Editing a helical minibinder against a bacterial GyrI-like protein

The target was a bacterial GyrI-like domain-containing protein. Its site combined aromatic and methionine side chains from strands, helices and loops with a border of charged residues.

Target sequence: MRFEVVMAEPRPMLYLTRTATMEPRDVEAIMGEAFGAIGAFLATSGVIPAGPPIAVYRDWDMKTGTMKIDLGFPVVSGDVPKASGGVHSGTTPAGKALKAVHHGPYRKLRDTYGALEAHMKQRGMPMSAMAWEVYVSDPDKTPEADLVTEVYMALP

Starting minibinder, 91 residues: SEEEVLEELFREYLDVQRELYDEIEKEDPDLDFVRELRDKLREIRERYEEQVEKHGPDYDAFDAAVRVFILRQMVADDAAEEVLEREEERR

Structure prediction before any mutation:
């Protein structure tokens, strides 16, 4: 698997934020619910995404075991003011990151994360406690074996 | 149940993780204890991953949980290593 250090550029984004609890299965349910909700919001607001959906894992609370997940889409600048209710406006993650491209089913993403972990340990690369995923392929239109997902580990 | 085993492993992990962070926040952390807690976190995560892999497609719903677990471990490892390196230089 190939890894590349990149400088991620911020893009305007509309998103929902969720807190993942201690229950392991809550993460998957939270992500599904939130992407459904943000997708519906964009459709009713007349917003066409400017790129693929993004999930951002951040704000780890090591004492409670919770973290925050941002789930949303990049948008054009003109759509930023359409944020309302629980839908926030902001930017996609920016700065130095280690990138990997995952090919295949989402259930195998753990293999890509394991490879990223091993590479970072071998190279002495500390994580900045943020990671994000970009779902390049539309799962509704793409066979599972052909899915493409970009995985980013924030670097100091 | 198999799901209950995964939930128990995750809860055990969080308890040990809390203990690790309490120790590294001290002015004079016990480095042997920090290493012990770090190693215990790695052991629990390995058992969790083995359970998920052993049960195959029945556990696909835990995919996001597994990758989030890896991220937690990386954050914990980095925090422990920073303290160990800092304290070893002081000694």
């Amino acid at each position: 698997m190939r890894f590349e250090v990149v400088m991620a550029e911020p893009r305007p984004m509309l998103y929902l934020t969720r807190t993942a609890t201690m229950e392991p299965r809550d993460v998957e349910a939270i992500m599904g619910e939130a992407f459904g909700a943000i997708g519906a919001f964009l459709a009713t607001s007349g917003v066409i995404p400017a790129g693929p959906p993004i999930a951002v894992y951040r704000d780890w609370d090591m004492k409670t075991g919770t973290m925050k997940i941002d789930l949303g889409f990049p948008v054009v600048s003109g759509d930023v003011p359409k944020a309302s209710g629980g839908v926030h406006s902001g930017t996609t993650p920016a700065g130095k990151a280690l990138k990997a491209v995952h090919h295949g089913p989402y259930r195998k993403l753990r293999d890509t994360y394991g490879a990223l972990e091993a590479h970072m340990k071998q190279r002495g690369m500390p994580m900045s406690a943020m990671a994000w995923e970009v779902y390049v392929s539309d799962p509704d239109k793409t066979p599972e074996a052909d899915l493409v997902t970009e995985v980013y580990m924030a670097l100091p | 149940s198999e799901e209950e085993v995964l939930e128990e492993l995750f809860r055990e992990y969080l308890d040990v993780q809390r203990e690790l962070y309490d120790e590294i926040e001290k002015e004079d952390p016990d480095l042997d204890f920090v290493r012990e807690l770090r190693d215990k976190l790695r052991e629990i995560r390995e058992r969790y991953e083995e359970q998920v892999e052993k049960h195959g497609p029945d556990y696909d719903a835990f995919d996001a949980a597994v990758r989030v677990f890896i991220l937690r471990q990386m954050v914990a490892d980095d925090a422990a290593e920073e303290v160990l390196e800092r304290e070893e230089e002081r000694r």

The binder's helix 3 lay across target Y57, W60, Y113 and M127, while helix 1 met the target loops bearing M22 to R25 and M62 to G65. Target R107, R110 and E117 lined another side of the site. All structures and shifts in binding described here were computed, and none was checked by experiment. Each round edited the best design so far, called the reference, and was judged against it.

1. E3D/D78S left computed binding about level. The shorter aspartate in helix 1 gave up a salt bridge to target R25. In helix 3, serine only grazed target P126 and M127, where D78 had rested against the proline and hydrogen-bonded to the M127 backbone. Neither interaction seemed essential, and the starting design remained the reference.

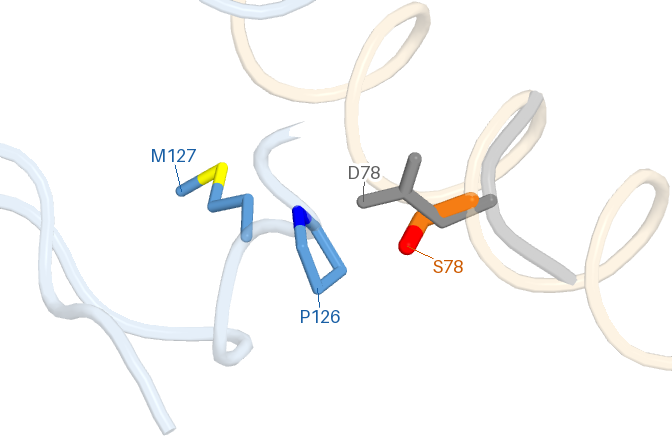
Binder edit D78S beside target P126 and M127, with the old side chain gray, the new one orange and target residues blue. The close-ups each come from a single predicted structure, whose polar contacts are dashed; the discussion ignores those that don't recur across predictions.

2. M74N sent computed binding sharply down. The methionine in helix 3 had lain against target E117, M120, M127 and M153. The variant could not be placed reliably, so its contacts were unknown, but a short polar amide probably made a poor partner for this methionine-rich patch. The edit was dropped.

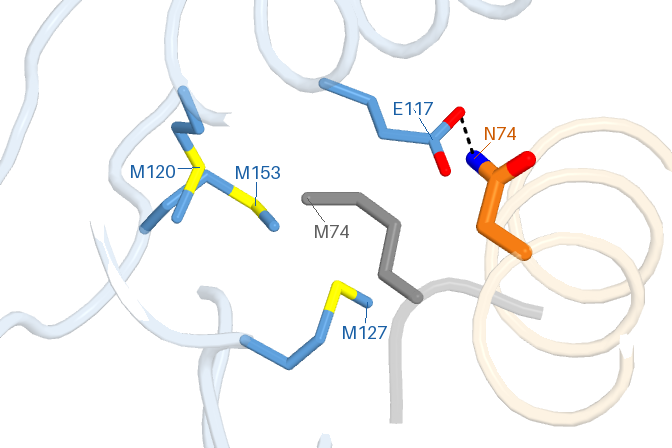
Binder edit M74N with target E117, M120, M127 and M153.

3. L71F underperformed by a wide margin in silico and was discarded. From the middle of helix 3, leucine had touched target Y57, W60, Y113, M127, A131 and M153. Phenylalanine lost both tyrosines and met target A129 and M130 instead, while binder V68 came off target V27 and binder D78 off target P126. The rigid ring was probably too bulky to sit where leucine had.

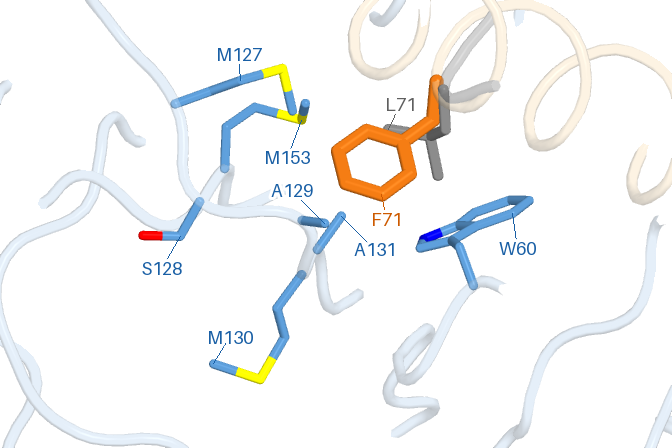
Binder edit L71F among target W60, M127 to A131 and M153.

4. With R72F, computed binding went up. The arginine in helix 3 had leaned on target W60 and hydrogen-bonded to the backbone of target G65. Phenylalanine gave up that bond but nestled among target M22, W60, M62, G65, T66 and M67, suggesting that this largely nonpolar recess preferred a ring to a charge. Among other shifts, binder Y13 reached target M22 and binder V68 left target Y57. This variant became the reference.

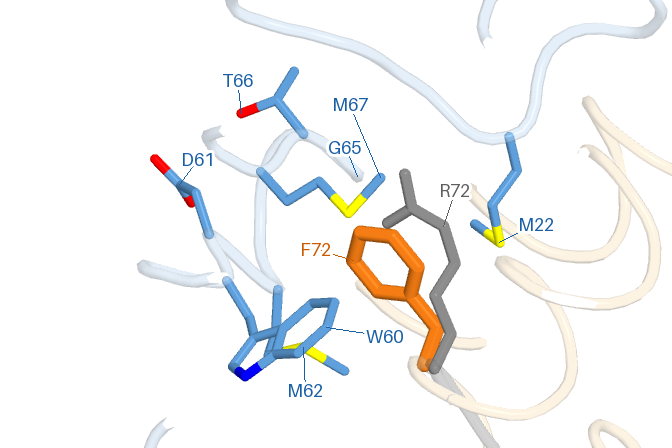
Binder edit R72F with target M22, W60, M62 and G65 to M67.

5. R18W/D63W brought a steep fall in computed binding and was not kept. R18 in helix 1 had only brushed target M62 and K63. D63 in helix 3 had contacted target R107 and held target R110 through a salt bridge and a hydrogen bond to its backbone. No dependable pose emerged for the variant. Replacing that well-paired acid with a bulky indole was a plausible cause, although neither tryptophan was tested alone.

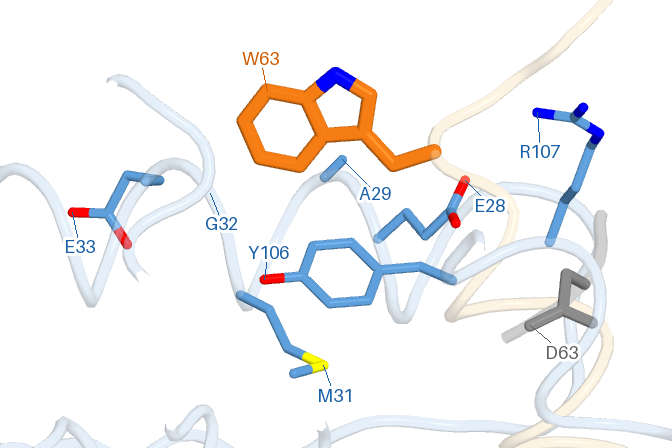
Binder edit D63W, overlaid on the earlier design's pose, near target E28, M31, Y106 and R107.

6. P57A/Y59D outperformed the reference in silico and replaced it. Neither position, in the loop before helix 3, had made lasting contact with the target. Now the backbone of binder A57 hydrogen-bonded to target R110, and binder D59 formed a salt bridge with target R25. The salt bridge to target R107 also passed from binder D60 to D58. Removing proline may have freed the loop while the added acid complemented the arginines, but the two effects could not be separated.

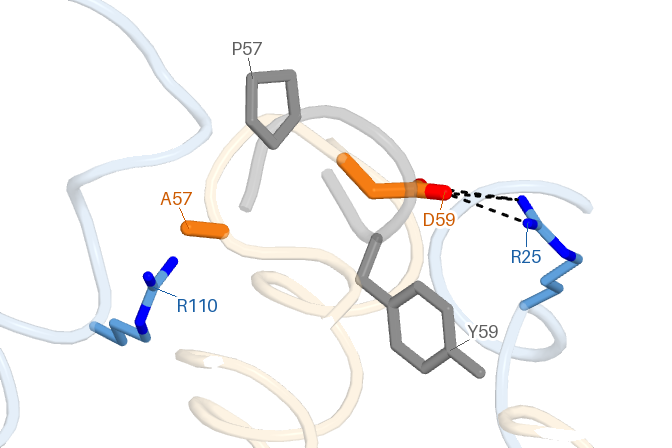
Binder edits P57A/Y59D with target R25 and R110, the old binder superimposed on the new pose.

7. A57F/L71Q made little difference to computed binding, so the reference stood. Binder position 57 lost its hydrogen bond to target R110. Glutamine at 71 lost packing with target M127, A131 and M153, but stayed against Y57, W60 and Y113 and hydrogen-bonded to the tryptophan. Set beside L71F, this suggested that shape and contact with the target tyrosines mattered more than strict hydrophobicity, though the second edit clouded the comparison.

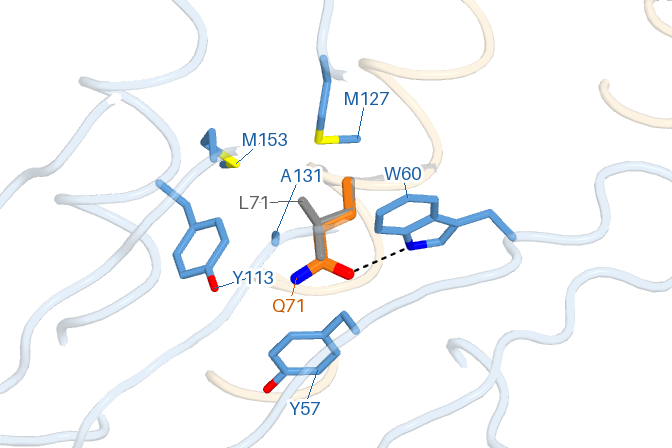
Binder edit L71Q among target Y57, W60, Y113, M127, A131 and M153.

8. Computed binding rose with E7A/F69L, and both edits were carried forward. E7 in helix 1 had touched target P24 but sat close to the like-charged target E23, and alanine scarcely reached either. In helix 3, leucine kept only a trace of the contact F69 had made with target M22. Binder R18 gained target K63, while binder A57 lost its bond to target R110. Relief of charge repulsion was a reasonable explanation, but neither edit was isolated.

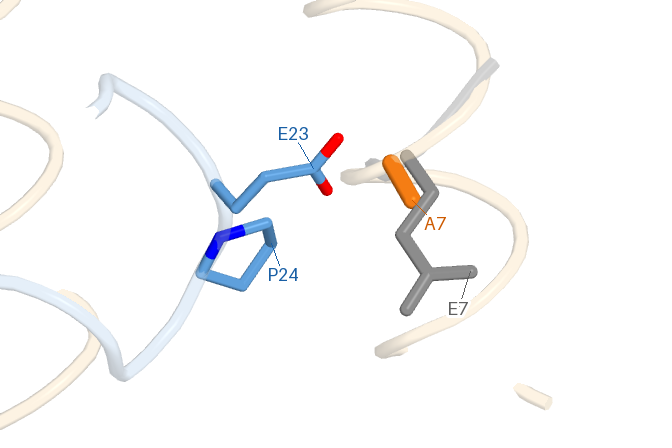
Binder edit E7A next to target E23 and P24.

9. I70R underperformed badly in silico and was rejected. The isoleucine in helix 3 had rested on target Y113 and E117. Arginine still met Y113, added target G114 and formed a salt bridge with E117, so its contacts did not readily explain the loss. Perhaps partly burying a long, charged side chain cost more than the ion pair returned.

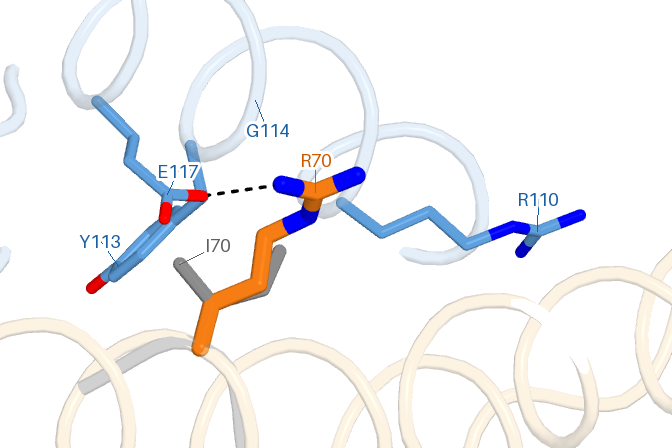
Binder edit I70R with target R110, Y113, G114 and E117.

10. F62Y performed on a par with the reference in silico and was not adopted. Near the start of helix 3, phenylalanine had covered target P24 and R25, whereas tyrosine retained only P24. A ring against the proline was apparently sufficient, with no evident benefit from the hydroxyl.

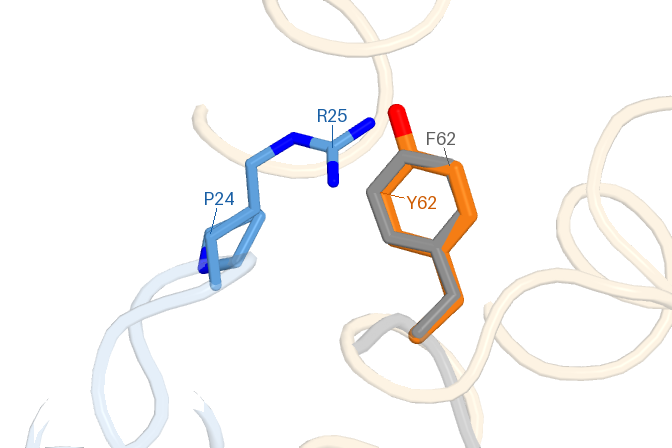
Binder edit F62Y beside target P24 and R25.

11. After E53D, computed binding was essentially unchanged, and the reference was retained. Either acid in helix 2 formed a salt bridge with target R110, so the shorter reach seemed adequate. Binder D58 and D60 lost polar links to target R107, and binder D63 its bond to the target R110 backbone, while the backbone of binder A61 gained a hydrogen bond to target E28.

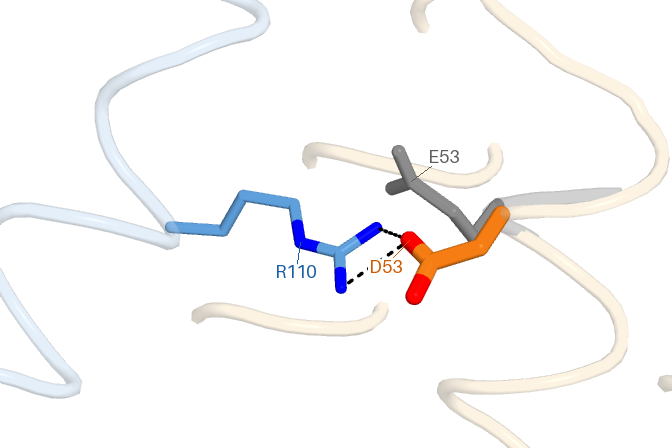
Binder edit E53D with target R110.

12. A64L neither raised nor lowered computed binding appreciably. Alanine in helix 3 had touched target V27, and leucine extended to target E28 and M31. However, binder R67 lost its hydrogen bond to target Y57 and binder F62 slipped off target R25, which may have offset the extra packing. Alanine stayed.

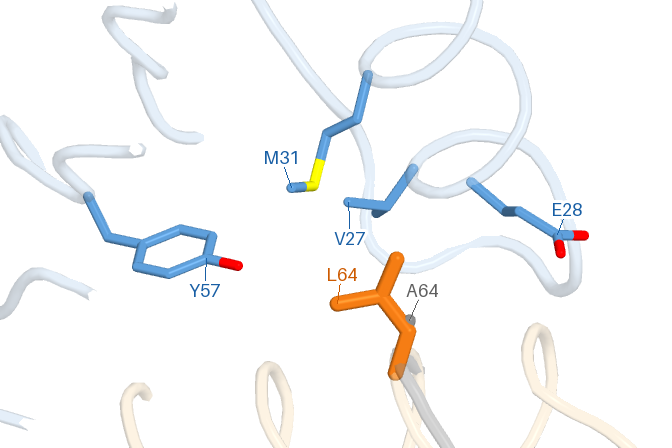
Binder edit A64L with target V27, E28, M31 and Y57.

13. A57T/F72Y lowered computed binding and was set aside. In the binder loop, alanine had skimmed target R107 and R110, and threonine found no stable partner. Tyrosine at 72 kept most of phenylalanine's packing and hydrogen-bonded to the backbone of target G65, T66 and M67. Those bonds may not have repaid the cost of taking a hydroxyl out of water. Binder D58 also lost its salt bridge to target R107, however, and either edit could have been responsible.

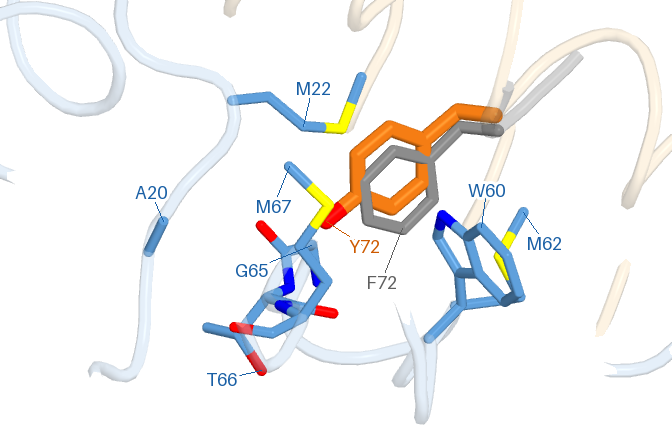
Binder edit F72Y with target M22, W60, M62 and G65 to M67.

14. L14I roughly matched the reference in silico and was not retained. The helix 1 side chain kept target M22 and G65 but lost T64, while binder V68 and L69 picked up contact with target M22. The position seemed to accept either branching pattern.

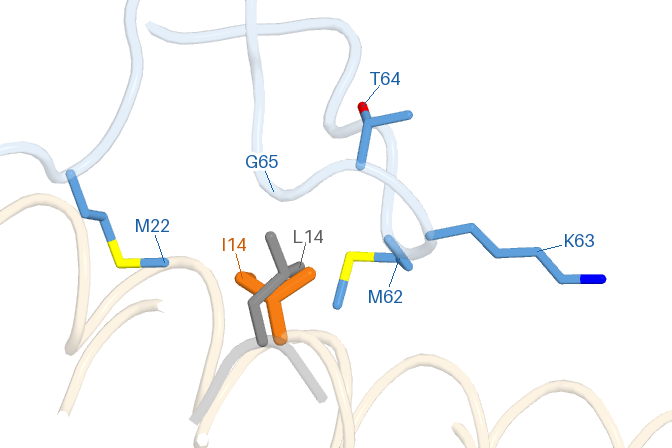
Binder edit L14I near target M22 and M62 to G65.

15. Computed binding held about steady with D60E/E82R, and the reference stayed in place. At the start of helix 3, D60 had hydrogen-bonded to the backbone of target R107. Glutamate lay against that arginine instead and approached the acidic target residues E28 and E144. Farther along, E82 had lacked a regular partner, and arginine just reached target M127, from which binder L71 and D78 lost interactions. These changes were apparently minor or offset by gains elsewhere.

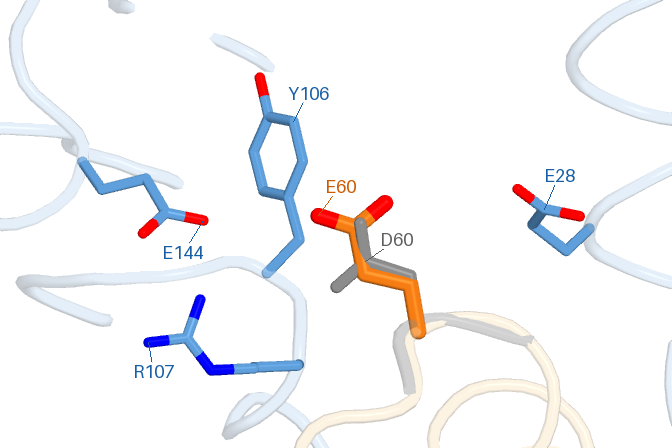
Binder edit D60E with target E28, Y106, R107 and E144.

16. D60E/A64L gave no clear change in computed binding, and neither edit was kept. Glutamate again traded the backbone bond for packing against target R107, close to like charges. Leucine again reached beyond target V27 to E28 and M31, and the bond from binder R67 to target Y57 disappeared. As in round 12, covering more surface here brought no predicted gain.

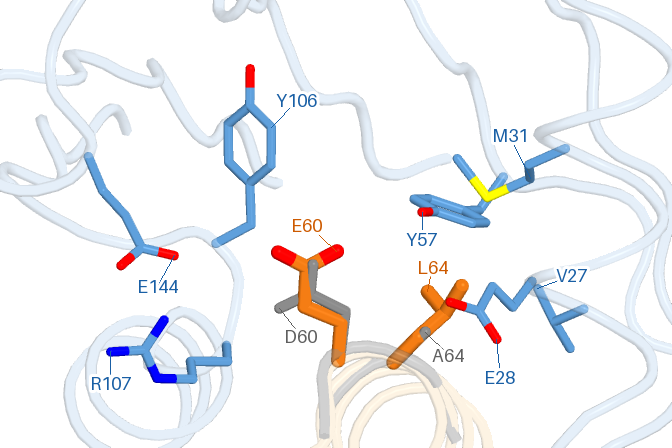
Binder edits D60E/A64L with target V27, E28, M31, Y57, R107 and E144.

The best design was the reference from round 8, carrying E7A/P57A/Y59D/F69L/R72F. It far outperformed the start in silico, and its interface was predicted with confidence.

Final sequence: SEEEVLAELFREYLDVQRELYDEIEKEDPDLDFVRELRDKLREIRERYEEQVEKHGADDDAFDAAVRVLILFQMVADDAAEEVLEREEERR

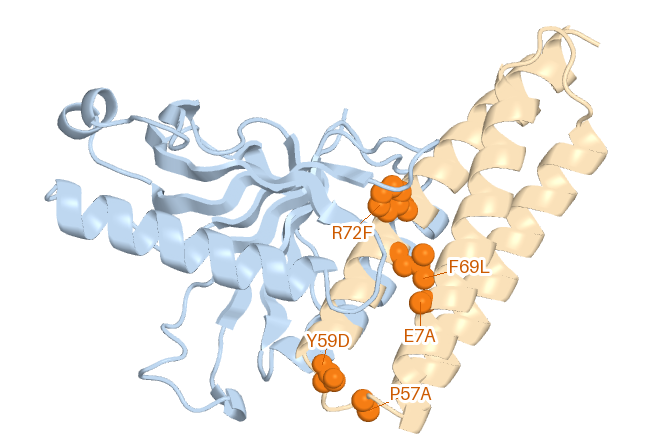
The whole final complex, with the target pale blue, the binder pale orange and side chains that differ from the start as orange spheres.

Overall, the predictions favored a closely fitted, largely nonpolar face on binder helix 3. That meant isoleucine at 70 against target Y113, leucine at 71 among target Y57, W60 and Y113, phenylalanine at 72 among target M22, W60 and M67, and methionine at 74 against target M120 and M127. They disfavored arginine at binder 70 or 72, a bulky ring at 71 and a short amide at 74. In paired edits, glutamine at 71 was tolerated, whereas tyrosine at 72 accompanied a decline despite its new hydrogen bonds.

Around that core, the predictions favored designs with acids at binder 58, 59 and 63 facing target R107, R25 and R110, no proline at binder 57, and no acid at binder 7 beside target E23, alongside leucine at binder 69. They strongly disfavored tryptophans placed together at binder 18 and 63. These peripheral preferences rested on paired edits and modelled contacts, so they were less certain. Conservative swaps at binder 3, 14, 53, 60 and 62, or a larger side chain at 64, offered no computed advantage.